The target is pyruvate synthase subunit PorD.

Target sequence: MAFNGGVVSEPGSTRRNKTGSWRTFKPILDKEKCNDCDNCIMFCPEGVINKEHDINYDFCKGCGICAEECPVEAIKMIRE

Starting antibody Fv, numbered sequentially along each chain: VH: QVQLVQSGSELKKPGASVKVSCKASEYTFGSFILNWVKQAPGQGFEWMGWIIAFNGRQTYAQGFTGRFVFSLDTSVSTAYLQISSLKAEDTATYYCANRKRSTLPYWGQGTTVTVSS VL: DVVMTQTPPSLPVNPGEPASISCRSSQSLLNSKGDNYLHWYLQKPGQSPQLLIYKASNRFSGVPDRFSGSGSGTDFTLKISWVEAEDVGVYFCSQGVGSSSTFGGGTKLEIK

All structures and binding effects described here are computed, not measured.

## Step 1: CDR-H1 and CDR-L1

Versus the starting design, heavy-chain S31D + light-chain Y37N is predicted to be a much weaker binder. Light-chain Tyr37 hydrogen-bonds to target Asn35 and rests on Pro71, while heavy-chain Ser31 only grazes target Cys63, Ile65 and Glu68. The variant cannot be placed reliably, but losing the ring and putting an acid near Glu68 are both plausible costs. The starting design stays.

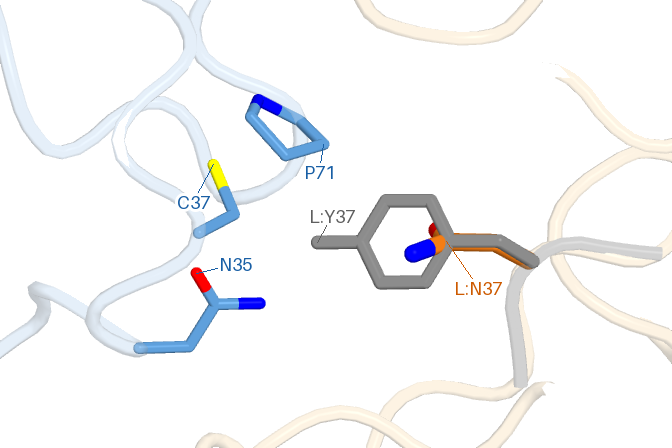
Light-chain Y37N, overlaid on the earlier pose, with the old side chain gray, the new one orange and target Asn35, Cys37 and Pro71 blue. Dashes in these pictures mark polar contacts in a single prediction; the discussion ignores those that don't recur across predictions.

## Step 2: CDR-H3 and CDR-L1

Heavy-chain K100H + light-chain Y37M is predicted to bind less avidly than the starting design, and is dropped. It replaces both the lysine paired with target Glu68 and the tyrosine on target Pro71. Flexible methionine may be a poor substitute for a flat ring, though no dependable pose confirms this.

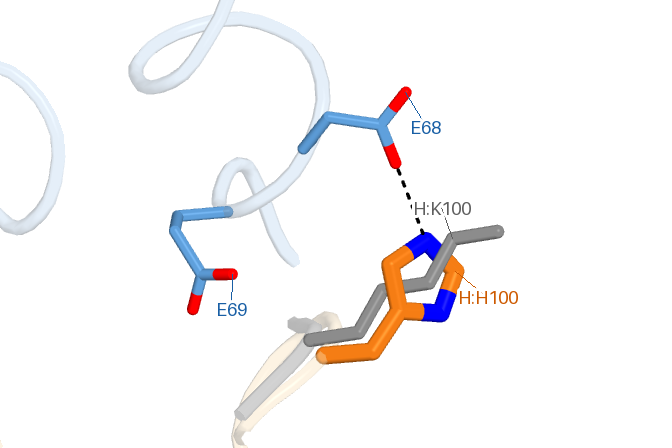
Heavy-chain K100H beside target Glu68 and Glu69.

## Step 3: CDR-H2, CDR-L1 and CDR-L3

The predicted verdict on heavy-chain F54Y + light-chain N31L + V97L is improved binding. Heavy-chain Tyr54 keeps the phenylalanine's contacts with target Pro45, Lys61 and Cys63. Light-chain Leu31 trades a hydrogen bond to the target Asn35 backbone for packing against Cys37, and light-chain Ser32 takes over that bond. Gaining nonpolar contact while keeping the backbone satisfied may explain the improvement. Light-chain Leu97, like the valine, makes no steady contact. All three mutations carry forward.

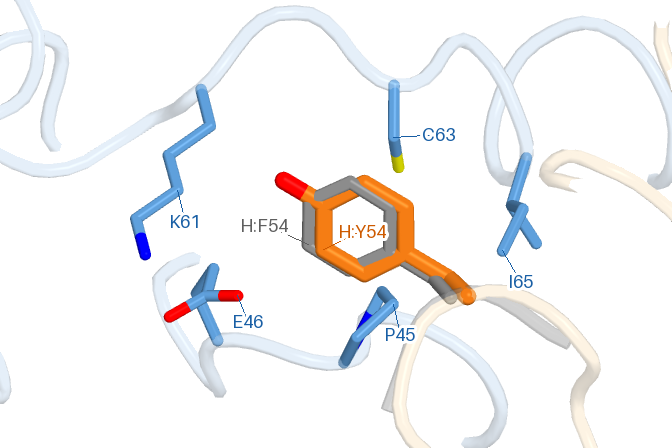
Heavy-chain F54Y among target Pro45, Lys61, Cys63 and Ile65.

## Step 4: CDR-H2 and CDR-H3

With heavy-chain R57Y + S102P, predicted binding is greatly diminished, and neither mutation is kept. Heavy-chain Arg57 hydrogen-bonds to the target Met42 backbone, and heavy-chain Ser102 to target Asn39. The new pose is uncertain, but proline lacks serine's hydroxyl and could also distort CDR-H3.

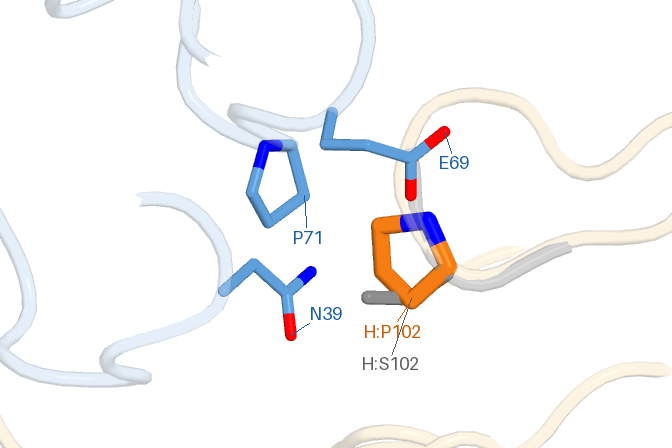
Heavy-chain S102P, overlaid on the earlier pose, near target Asn39, Glu69 and Pro71.

## Step 5: Three polar replacements

The computed affinity of heavy-chain I52D + R101S + light-chain S32N comes out far behind the best design so far, which stands. Heavy-chain Ile52 lies against target Phe43, heavy-chain Arg101 covers target Pro71 and pairs with Glu73, and light-chain Ser32 hydrogen-bonds to target Asn35 and Asp36. No trustworthy pose emerges. A carboxylate beside Phe43 and the missing arginine are both reasonable suspects.

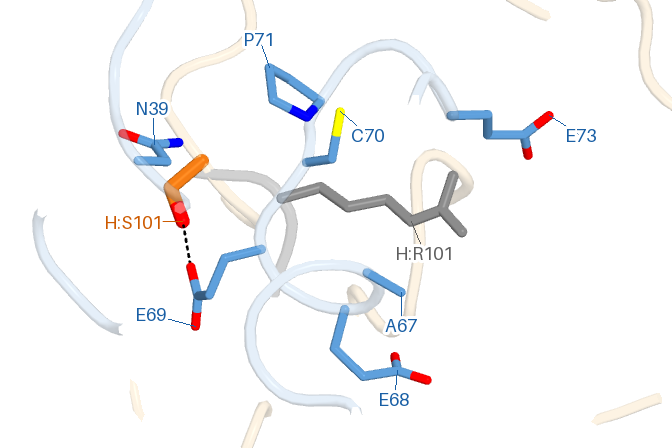
Heavy-chain R101S with target Glu68, Glu69, Pro71 and Glu73.

## Step 6: CDR-H1 and CDR-H2

According to the prediction, heavy-chain S31I + I52L makes the binder better at holding the target. Where serine hardly reached, heavy-chain Ile31 packs against target Ile65 and Glu68. Heavy-chain residue 52 shifts from target Phe43 to Pro45, and heavy-chain Tyr54 from target Lys61 to Ile65. Fuller coverage of this largely nonpolar patch probably helps. Both mutations are kept.

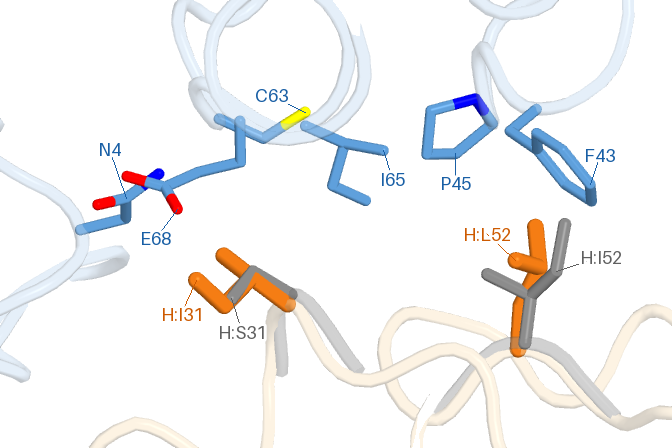
Heavy-chain S31I + I52L, with the old binder overlaid on the new pose, near target Phe43, Pro45, Ile65 and Glu68.

## Step 7: Two aromatic replacements

Versus the best design so far, heavy-chain Y54W + light-chain S32F is predicted to be a far weaker binder, and is discarded. Heavy-chain Tyr54 sits against target Pro45, Cys63 and Ile65, where tryptophan may be too bulky. Phenylalanine cannot make light-chain Ser32's hydrogen bonds to target Asn35 and Asp36. Without a reliable pose, either explanation is tentative.

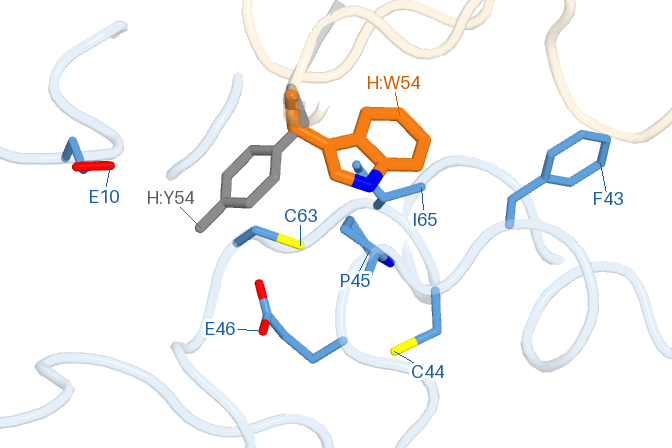
Heavy-chain Y54W, overlaid on the earlier pose, near target Pro45, Cys63 and Ile65.

## Step 8: Within CDR-H1

Heavy-chain T28S + I31N is expected to bind about as well as the best design so far. Heavy-chain residue 28 makes no steady contact either way. Heavy-chain Asn31 keeps the packing against target Ile65 and Glu68 and adds a hydrogen bond to Glu68, suggesting that reach matters more here than hydrophobicity. Neither mutation is adopted.

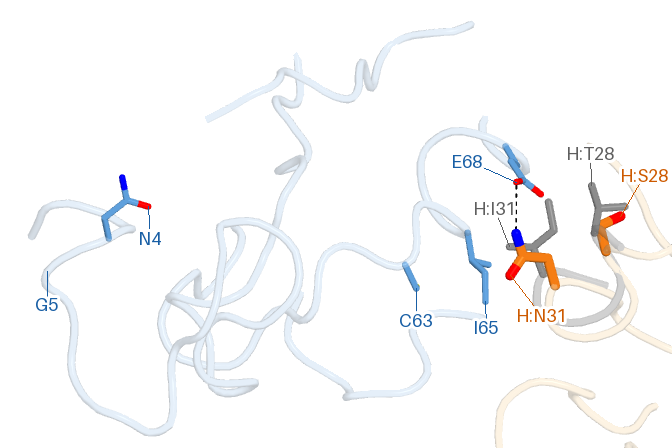
Heavy-chain T28S + I31N with target Cys63, Ile65 and Glu68.

## Step 9: Two light-chain acids

The predicted verdict on light-chain L31D + S99E is reduced binding, so both are dropped. Light-chain Asp31 gives up leucine's contact with target Cys37 to hydrogen-bond with Asn35, and light-chain Glu99 settles against target Met42, which serine only brushed. Meanwhile, light-chain Lys33 and Asp35 lose their hydrogen bonds to target Cys34 and Asn35. The disturbance in CDR-L1 seems to outweigh the new contacts.

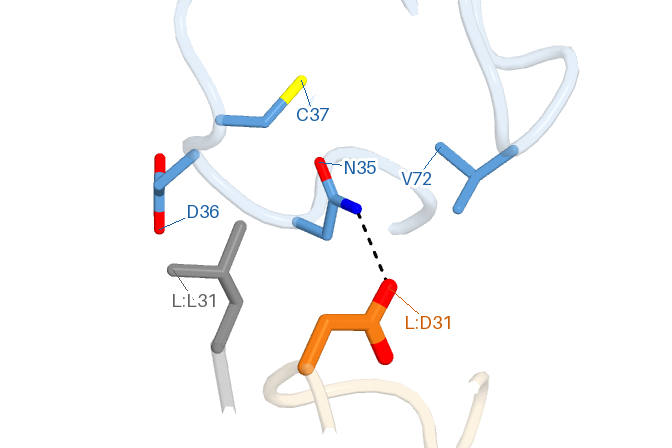
Light-chain L31D beside target Asn35, Asp36 and Cys37.

## Step 10: Two light-chain serines

With light-chain S32K + S99D, predicted binding is enhanced. Light-chain Lys32 replaces serine's hydrogen bonds with packing along target Asn35 and Asp36 and a salt bridge to Asp36. Light-chain Asp99 sits more closely against target Met42 and Phe43, although light-chain Lys33 loses its bond to the target Cys34 backbone. The charge pair is an attractive explanation, but its effect is not isolated. Both mutations carry forward.

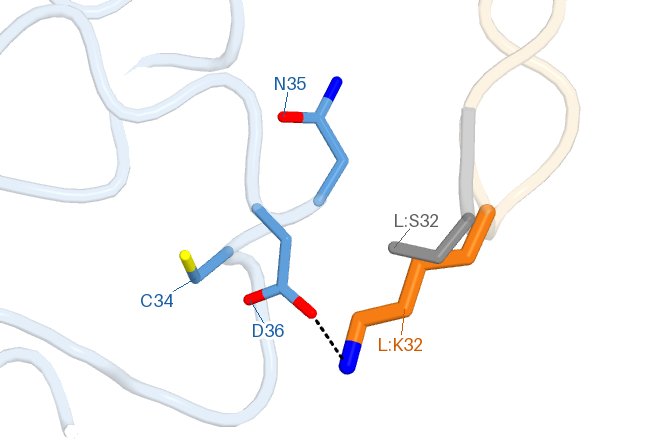
Light-chain S32K beside target Cys34, Asn35 and Asp36.

## Step 11: Within CDR-L1

The computed affinity of light-chain L31G + K32D + D35N comes out far behind the best design so far. Light-chain Gly31 abandons target Cys37, light-chain Asp32 turns the salt bridge with target Asp36 into a likely repulsion, and light-chain residue 35 no longer hydrogen-bonds to target Asn35. CDR-H3 also loses hydrogen bonds, so the damage appears to spread. None is kept.

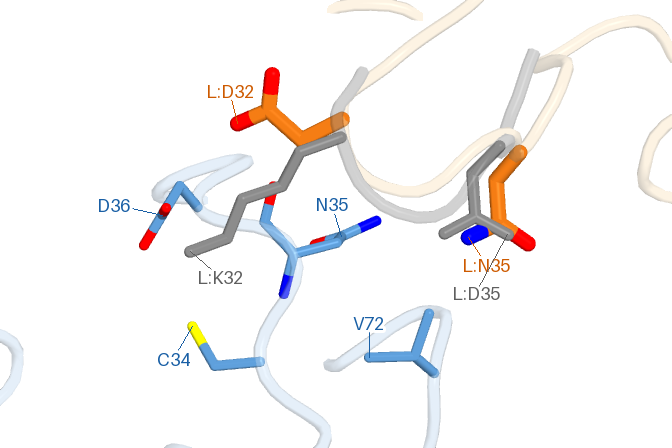
Light-chain K32D + D35N near target Asn35, Asp36 and Val72.

## Step 12: CDR-H2 and CDR-L1

According to the prediction, heavy-chain R57L + light-chain Y37F makes the binder no better or worse at holding the target. Heavy-chain Leu57 loses arginine's bonds to the backbone of target Met42 and Cys44. Light-chain Phe37 loses the bond to target Asn35 but still covers Cys37 and Pro71. These hydrogen bonds look dispensable, which hints that the ring mattered in steps 1 and 2. The design stays unchanged.

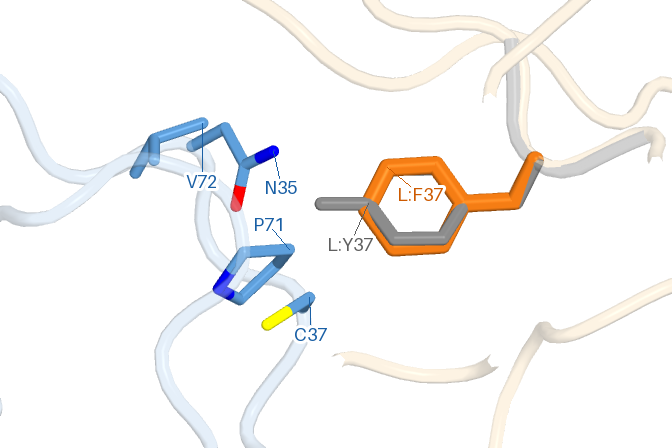
Light-chain Y37F with target Asn35, Cys37 and Pro71.

## Step 13: CDR-H3 and CDR-L3

Versus the best design so far, heavy-chain K100F + light-chain D99E is predicted to be an equally good binder, and is not adopted. Heavy-chain Phe100 packs against target Glu68 in place of the salt bridge, while light-chain Glu99 only skims target Met42 and Phe43. New contacts, including heavy-chain Arg101 with target Cys70, may compensate. This tolerance of glutamate also points toward light-chain L31D as the problem in step 9.

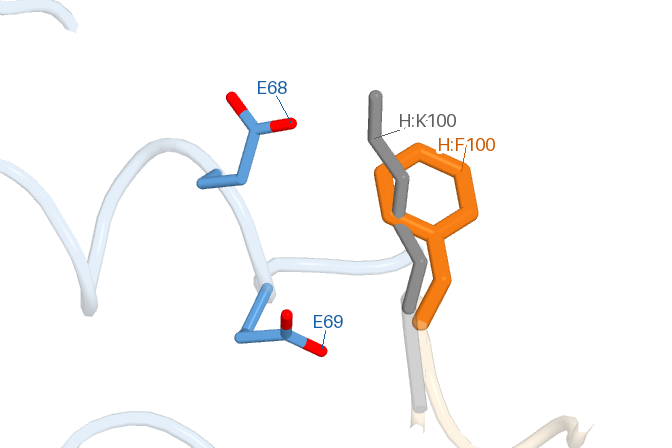
Heavy-chain K100F beside target Glu68 and Glu69.

## Step 14: CDR-H1 and a CDR-L1 pair

Heavy-chain I33P + light-chain K32H + D35E is expected to bind far less avidly than the best design so far, which stands. Proline may disrupt heavy-chain Ile33's packing against target Phe43 and Glu69. Mostly neutral histidine should pair less well with target Asp36, and glutamate may overshoot target Asn35. With no settled pose, these remain conjectures.

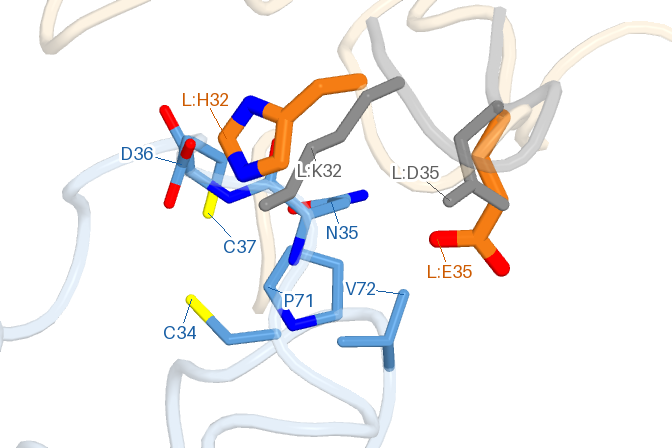
Light-chain K32H + D35E, overlaid on the earlier pose, near target Asn35, Asp36 and Val72.

## Step 15: Two hydroxyl side chains

The predicted verdict on heavy-chain R101Y + light-chain L31T is reduced binding. Heavy-chain Tyr101 spreads over target Glu68 through Pro71, but offers Glu73 a hydrogen bond in place of a salt bridge. Light-chain Thr31 contacts target Asn35 instead of Cys37. Either the lost charge pair or the lost leucine packing could be responsible, and both mutations are dropped.

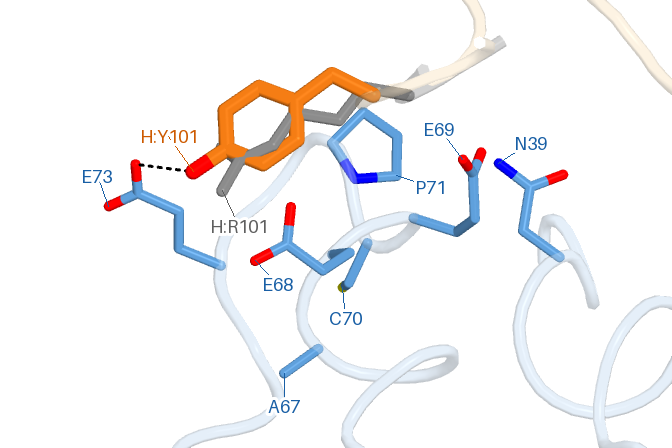
Heavy-chain R101Y with target Glu68, Glu69, Cys70, Pro71 and Glu73.

## What the predictions favor

The best design overall carries heavy-chain S31I + I52L + F54Y and light-chain N31L + S32K + V97L + S99D. It is predicted to bind far better than the start, with moderate confidence in the modelled interface.

Final sequence: VH: QVQLVQSGSELKKPGASVKVSCKASEYTFGIFILNWVKQAPGQGFEWMGWILAYNGRQTYAQGFTGRFVFSLDTSVSTAYLQISSLKAEDTATYYCANRKRSTLPYWGQGTTVTVSS VL: DVVMTQTPPSLPVNPGEPASISCRSSQSLLLKKGDNYLHWYLQKPGQSPQLLIYKASNRFSGVPDRFSGSGSGTDFTLKISWVEAEDVGVYFCSQGLGDSSTFGGGTKLEIK

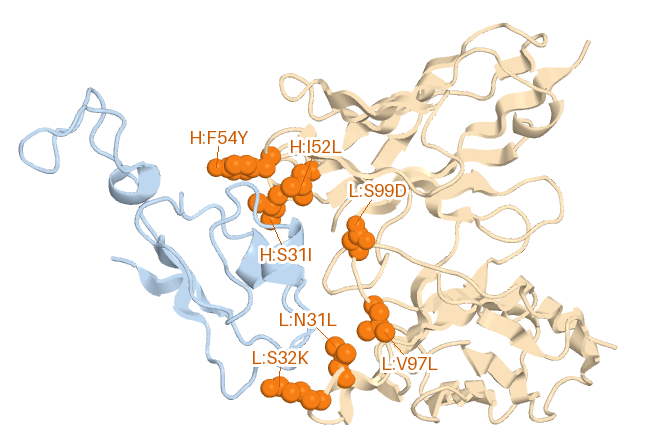
The final complex, with the target pale blue, the binder pale orange and side chains that differ from the start as orange spheres.

The predictions favor nonpolar coverage of target Phe43, Pro45 and Ile65, supplied by aliphatic heavy-chain Ile31, Ile33 and Leu52 and aromatic Trp50 and Tyr54. Over target Cys37 and Pro71, they favor light-chain Leu31 and an aromatic ring at light-chain position 37.

Around these patches, they favor positive partners for the target's acids: light-chain Lys32 for Asp36 and heavy-chain Arg101 for Glu73. Short polar side chains serve the target's asparagines, with heavy-chain Ser102 at Asn39 and light-chain Asp35 at Asn35. There is some latitude, since heavy-chain Asn31, Leu57 and Phe100 each appear in variants with unchanged predicted binding.

Because mutations always came in groups, individual preferences are inferences. With that caveat, the predictions argue against acids at heavy-chain positions 31 and 52 or light-chain positions 31 and 32, proline at heavy-chain positions 33 and 102, and combining heavy-chain Trp54 with light-chain Phe32.